User: How can a small helical binder cover a surface where exposed leucines and a phenylalanine lie among hydroxyls and charges, without stranding those polar groups away from water? The target is an anti-sigma factor antagonist from Parabacteroides.

Target: MEVVIDQKGEETVIKIKGRLDTNTARECEEKVLPVWENPGVKVCVDCSDLEYVSSAGLRLFLILQKMTTAKKGSLRLIGMRNVVRETFSLTGFNALFKIEDVK

Starting minibinder: PYEDMIEIVSEIEETGDADKAIRRAVKLARKYGNPQLGLIVAFVLGLDKLDEEKGDGMVTRENGIKYIAKYRKRFMKELAEANN

The predicted pose of the binder on its target:
């Protein structure tokens, strides 16, 4: 699992690569937490290289939404691949997030 | 609702206690008047059990549907009983 954080204009892009399971989700959380240091942050999570999400990975996404709400920012997910997209659909997570096509 | 959901999901990951997770999912649905929140937690429980039995990365549409349907059914039954 690899995470890359890049600033593109007003938006912070978090690109997650590989697999989010129990250990890698915690590693990812620690690396991305500083993104929500300031209020009003606009975050885009690029899921185009995200191959798999376990229940621990879904928990990470809940944490991201909690941090976004607390800072009155925005969060959108893009590039979601079929396997991860099916996991979100089957669990109902689609209802909790703004999921968009790649920009 | 995110903090409540995070707590329940964390407990699922730490203990694997399906009975408690379903009870908390029912309580969550009733607290917010929103069965969908409880369903989402029950579905995460199903995914956790799939990972335990089949190993990491074995989620497919077919096996995901089976595990999720099991815990959806249990959640709906217990929610209905709590509402009586």
């Amino acid at each position: 699992m690899e995470v890359v954080i890049d600033q593109k204009g007003e938006e912070t892009v978090i690109k997650i690569k590989g697999r989010l399971d129990t250990n890698t989700a915690r590693e990812c959380e620690e690396k991305v937490l500083p993104v929500w240091e300031n209020p009003g942050v606009k975050v885009c999570v690029d899921c185009s290289d995200l191959e798999y999400v376990s229940s621990a990975g879904l928990r990470l996404f809940l944490i991201l939404q909690k941090m976004t709400t607390a800072k009155k920012g925005s969060l959108r997910l893009i590039g979601m691949r079929n396997v991860v997209r099916e996991t979100f659909s089957l669990t109902g997570f689609n209802a909790l997030f703004k999921i968009e096509d790649v920009k | 609702p995110y903090e409540d959901m995070i707590e329940i999901v964390s407990e699922i990951e730490e203990t694997g206690d399906a009975d408690k997770a379903i009870r908390r999912a029912v309580k969550l649905a009733r607290k917010y008047g929103n069965p969908q929140l409880g369903l989402i937690v029950a579905f995460v429980l199903g995914l956790d059990k799939l990972d335990e039995e089949k190993g990491d990365g074995m989620v497919t549409r077919e096996n995901g549907i089976k595990y999720i349907a099991k815990y959806r059914k249990r959640f709906m039954k217990e929610l209905a009983e709590a509402n009586n």

Model: Each variant tests that balance against the baseline, the best design so far, and every edit is to the binder. However plausible, the structures and binding effects are computed, not measured.

User: Binder Tyr2, in helix 1, rests against target Gln65, Lys66 and Leu96. What is the expected effect of Y2L?

Model: Essentially none is expected. Leucine keeps only Gln65, suggesting that the ring is dispensable.

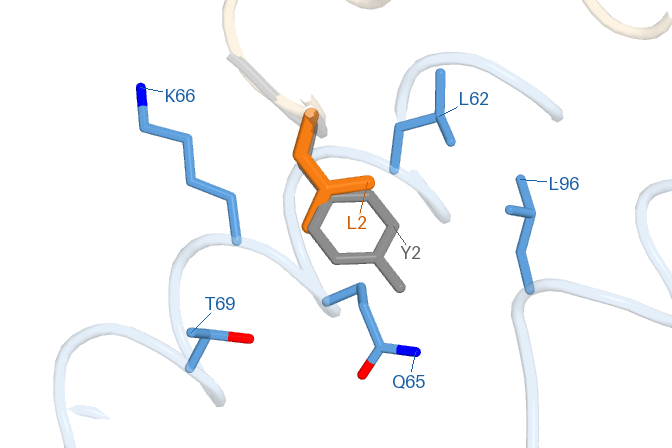
Y2L near target Gln65 and Lys66, with the old side chain gray, the new one orange and target residues blue. Each close-up shows one of several predicted models, with close polar atoms joined by dashes; only those that persist from model to model count as bonds in the text.

User: Binder Ile65, in helix 4, grazes target Leu90. Does I65V tend to improve or spoil binding?

Model: It seems to do neither in the predictions. Valine also grazes Leu90, so probably little is lost.

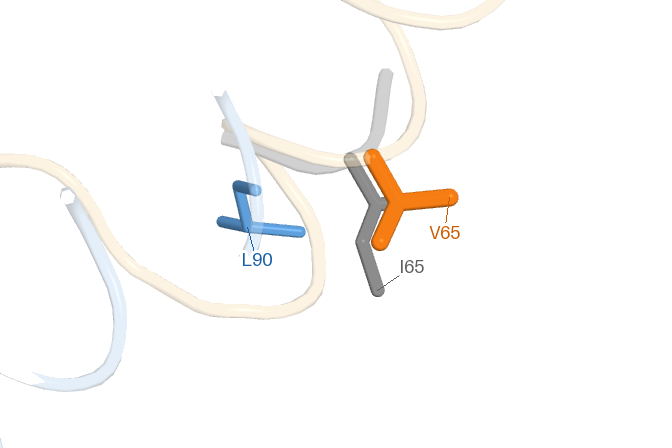
I65V beside target Leu90.

User: Binder Val9 meets target Arg59, binder Leu47 skims the area around target Ser54, and binder Ile68 meets target Leu90. Does V9F+L47Y+I68M help or harm?

Model: Neither, as modelled. Phe9 adds target Leu62 and Phe93, Tyr47 hydrogen-bonds to the target's Val53 backbone, and Met68 keeps Leu90. Why the extra contacts bring nothing is unclear.

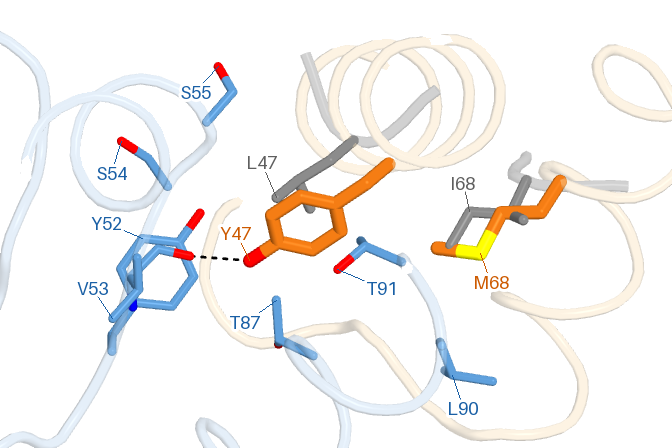
L47Y+I68M near target Val53, Ser54 and Leu90.

User: Back at binder Ile65, on the fringe of target Leu90, is I65L a gain-of-binding variant?

Model: No, predicted binding is about level. Leucine sits more fully against Leu90, but the position appears indifferent among these aliphatic side chains.

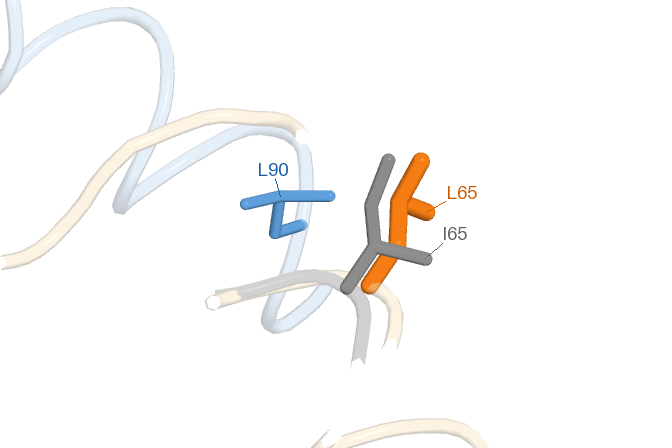
I65L beside target Leu90.

User: Binder Ile6 touches target Leu62, Ile63 and Lys66, while helix 3's Ile40 covers target Gly92, Phe93 and Leu96. With the loosely engaged Leu47 also edited, what should I expect of I6W+I40S+L47N?

Model: It is expected to diminish binding greatly. No reliable bound arrangement emerges. Tryptophan may crowd the interface while the polar replacements remove hydrophobic cover, but their effects are inseparable.

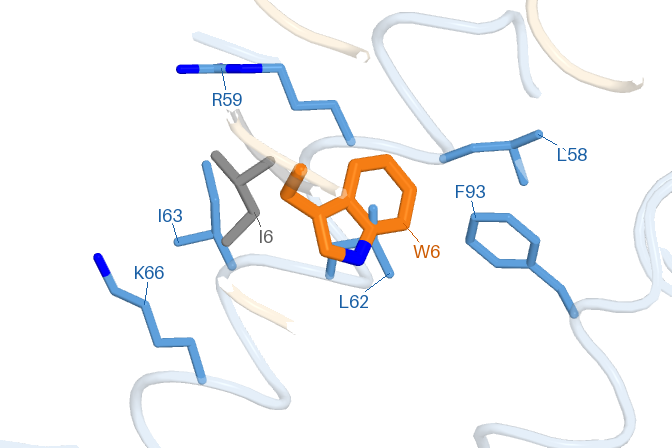
I6W laid onto the baseline's pose, near target Leu62, Ile63 and Lys66.

User: Binder Glu3 brushes target Lys66, and Ile40 covers the target's Phe93 patch. Does E3F+I40V improve or spoil binding?

Model: It tends to spoil predicted binding. Both replacements keep the same neighbours, so the contacts offer no clear explanation. Valine may fill the patch less well, or the lost charge may matter.

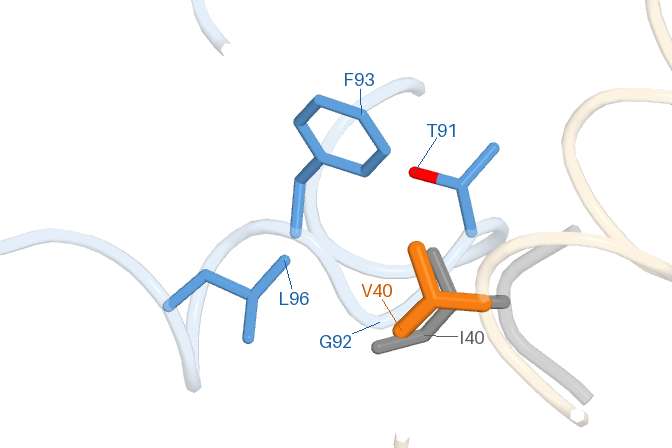
I40V against target Gly92, Phe93 and Leu96.

User: Binder Asp51, in helix 3, hydrogen-bonds to target Tyr52. Tell me plainly whether D51E helps or harms.

Model: It helps predicted binding and replaces the starting design as baseline. The extra methylene apparently lets the carboxylate reach target Ser55, hydrogen-bonding to both backbone and hydroxyl. That seems to outweigh binder Glu13 losing its hold on target Ala56.

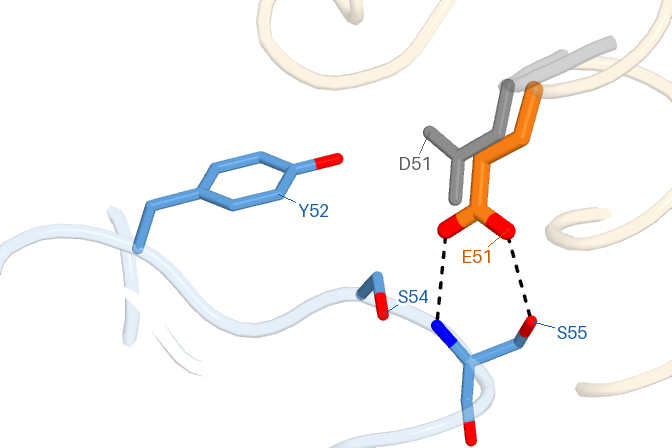
D51E near target Tyr52, Ser54 and Ser55.

User: Binder Glu51 now holds target Ser55, Ile40 covers target Phe93, and the backbone of binder loop residue Gly57 bonds to target Tyr52. Does I40L+E51H+G57Y gain binding?

Model: No, it loses heavily in the predictions. Leu40 leaves Phe93, His51 trades Ser55 for Tyr52, and Tyr57 leans on Tyr52 without the backbone bond. Any of these could contribute.

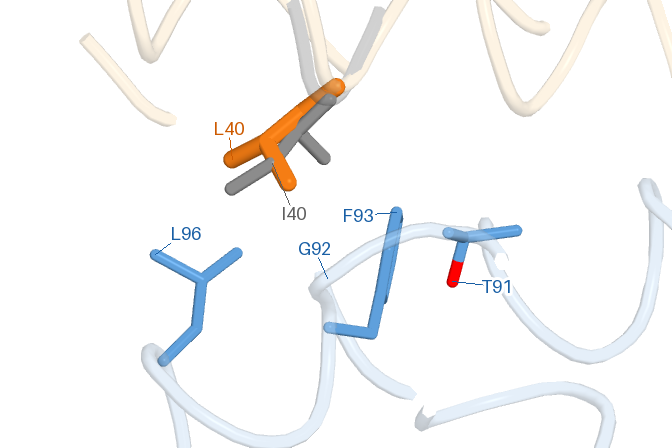
I40L near target Gly92, Phe93 and Leu96.

User: Binder Asp48 scarcely reaches target Ser55, Glu51's partner. What is the expected effect of D48T+E51H?

Model: Diminished binding is expected. Thr48 stays marginal and His51 makes no bonds to Ser55, the likeliest cost. Binder Ser10 also loses target Arg59.

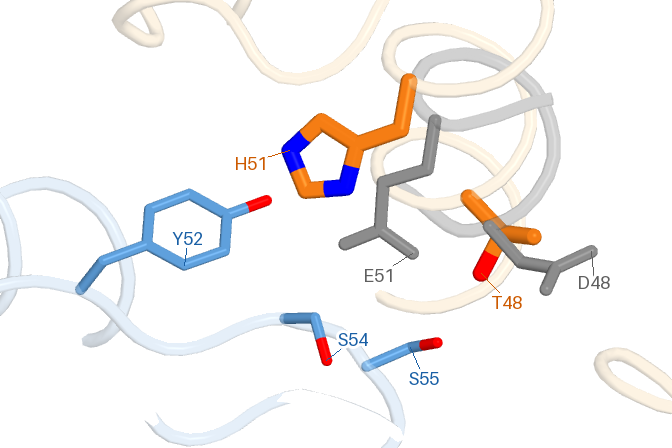
D48T+E51H near target Tyr52, Ser54 and Ser55.

User: Binder Tyr2 meets target Gln65 and Lys66, the binder loop's Asp56 touches target Tyr52 near Asp21, and binder Arg61 pairs with target Glu86. Does Y2L+D56E+R61L improve or spoil things?

Model: Seemingly neither, by prediction. Glu56 hydrogen-bonds to target Thr22 and Ser54, while Leu61 gains target Leu90 but forfeits the salt bridge. These changes may cancel.

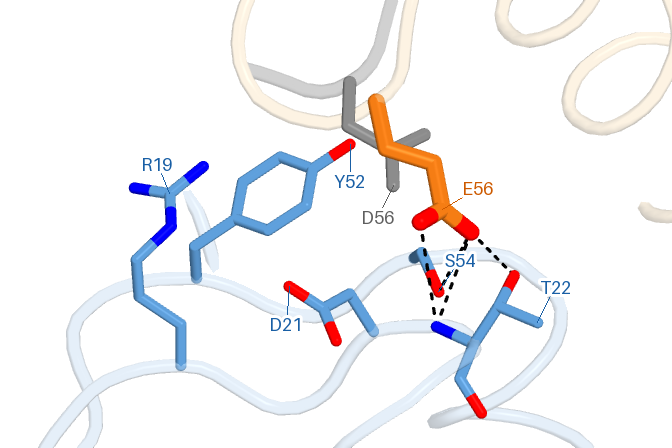
D56E near target Asp21, Thr22 and Ser54.

User: Binder Tyr2 and Glu3 both touch target Lys66, and binder Gln36 grazes target Ala95. Does Y2S+E3S+Q36I help or harm?

Model: It harms modelled binding severely. Ser2 meets target Thr69 instead, Ser3 has no lasting partner, and Ile36 hardly reaches target Leu96. Short serines probably cover the Lys66 region poorly.

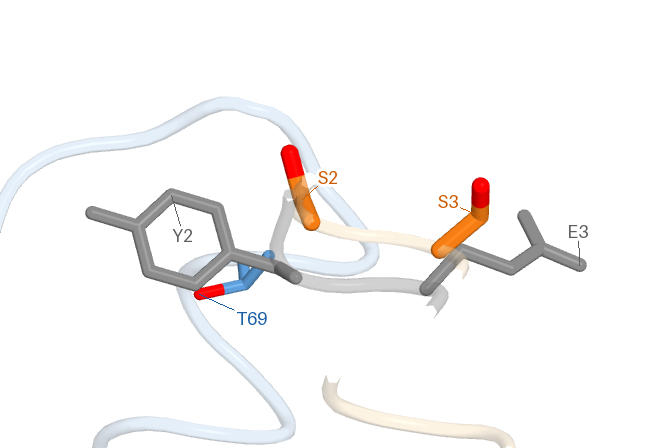
Y2S+E3S near target Thr69, with the old binder laid onto the new pose.

User: With binder Glu3 lying against target Lys66, should E3D be considered a gain?

Model: No, it is predicted to be neutral. Aspartate forms a salt bridge with Lys66, perhaps too exposed to water to add much.

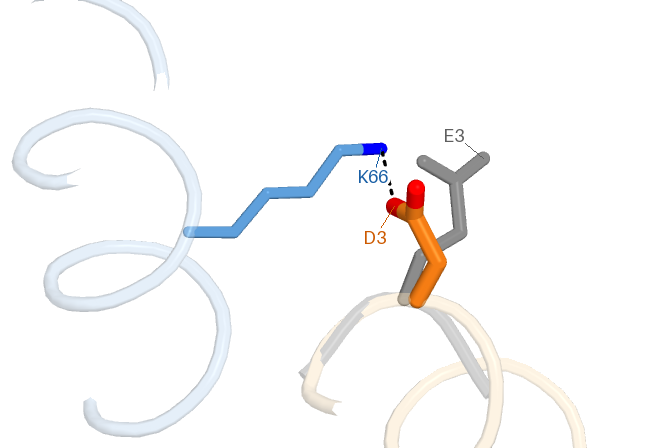
E3D beside target Lys66.

User: Binder Glu13 only skirts target Thr22, Ala56 and Arg59, while binder Tyr2 and Asp56 still touch target Lys66 and Tyr52, respectively. What is expected of Y2L+E13L+D56E?

Model: It is expected to enhance binding, and all three edits enter the baseline. Leu13 settles against target Ser55, Ala56 and Arg59, and Glu56 again bonds to target Thr22 and Ser54. Comparison with the neutral Y2L+D56E+R61L points to adding Leu13, keeping Arg61, or both.

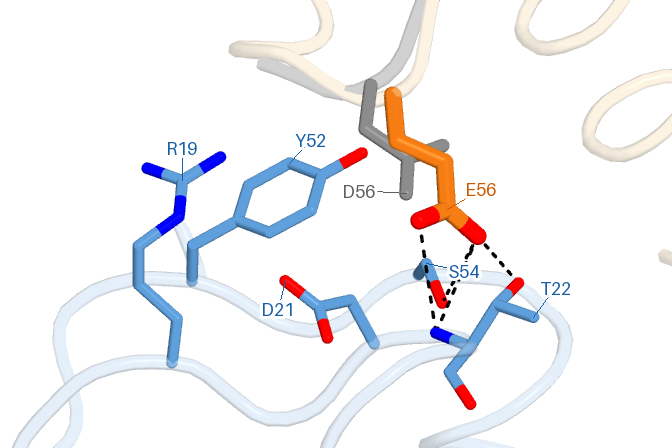
D56E beside target Asp21, Thr22, Tyr52 and Ser54.

User: Binder Ser10 bonds to target Arg59, while binder Ile40 and Phe43 cover target Phe93 and Thr91. Does S10P+I40M+F43S tend to improve or spoil binding?

Model: It spoils predicted binding badly. The binder shifts, Pro10 loses Arg59 and Met40 loses Phe93, though Ser43 still meets Thr91. Proline may distort helix 1, and serine offers far less surface than phenylalanine.

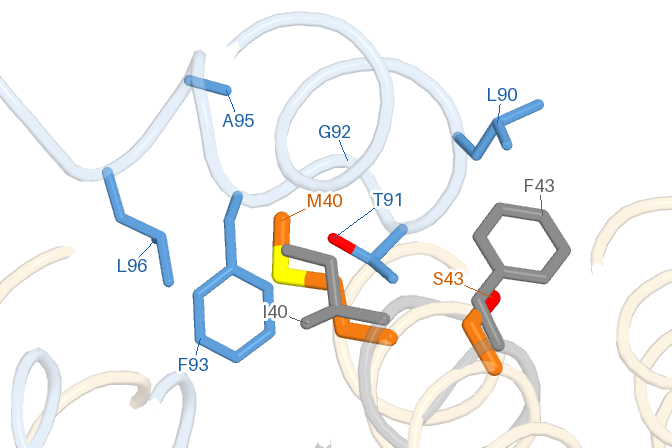
I40M+F43S near target Thr91, Phe93 and Leu96.

User: Binder Val44 touches target Phe93, Glu56 holds target Thr22 and Ser54, and binder Arg74 has no stable target partner. Does V44L+E56D+R74V help or harm?

Model: It harms greatly, as computed. Leu44 adds target Ser55 and Leu58, but the shorter Asp56 loses its hydrogen bonds. That loss may be compounded by crowding at 44 or valine's poor fit to a helix at 74.

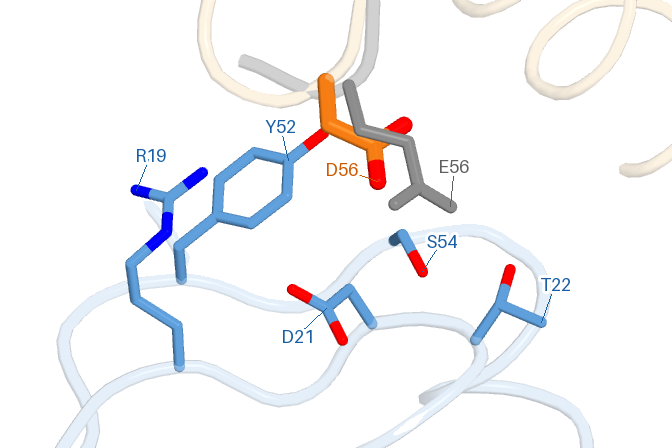
E56D near target Thr22, Tyr52 and Ser54.

User: Binder Ser10 bonds to target Arg59, and Glu56 to target Thr22 and Ser54. Is S10D+E56D a gain-of-binding variant?

Model: No, it is predicted to lose binding. Asp10 forms a salt bridge with Arg59, yet Asp56 again falls short of Thr22 and Ser54, which probably costs more.

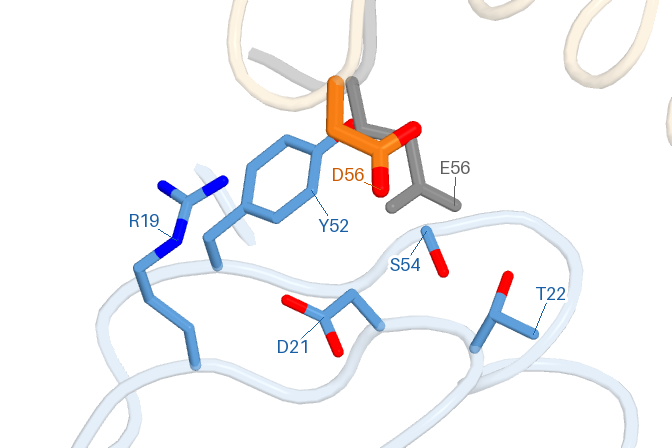
E56D near target Asp21, Thr22 and Ser54.

User: Binder Asp48 lightly touches target Ser55, and helix 4's Gly64 just reaches target Leu90. What is the expected effect of D48H+G64K?

Model: Enhanced binding is expected, and both edits are kept. His48 hydrogen-bonds to Ser55. Lys64 lies along Leu90, forms a salt bridge with target Glu86 and bonds to target Thr87. Either edit could supply the gain.

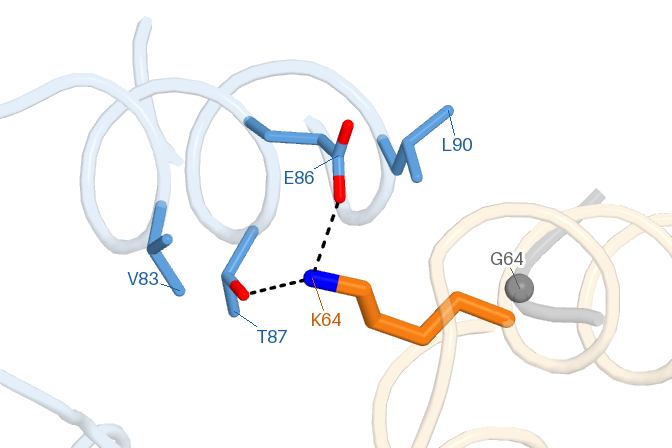
G64K near target Glu86, Thr87 and Leu90.

User: Which design comes out best overall?

Model: The one carrying Y2L+E13L+D48H+D51E+D56E+G64K, which has a confidently modelled interface and is predicted to bind far better than the start.

Final sequence: PLEDMIEIVSEILETGDADKAIRRAVKLARKYGNPQLGLIVAFVLGLHKLEEEKGEGMVTRENKIKYIAKYRKRFMKELAEANN

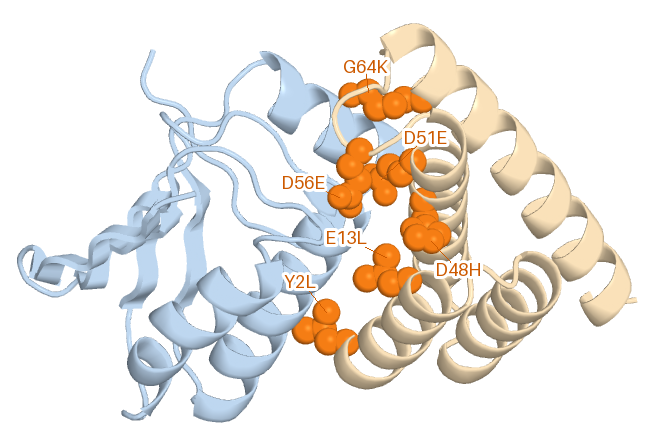
The final complex, with the target pale blue, the binder pale orange and side chains that differ from the start as orange spheres.

User: What does this target want from a binder?

Model: The predictions favor a hydrophobic centre: binder Ile6 on target Leu62 and Ile63, Leu13 by target Ala56, and Ile40, Phe43 and Val44 over target Thr91 to Phe93. Around it they favor polar side chains with reach: Glu51 and His48 at target Ser55, Glu56 at target Thr22 and Ser54, and Arg61 and Lys64 at target Glu86. Only Glu51's benefit is shown in isolation.

They disfavor histidine at binder position 51, shortening Glu56, replacing Ile40, proline within helix 1 and serines at its start, though each warning rests on combined edits. Aliphatic swaps at binder position 65, or leucine at position 2, make little predicted difference.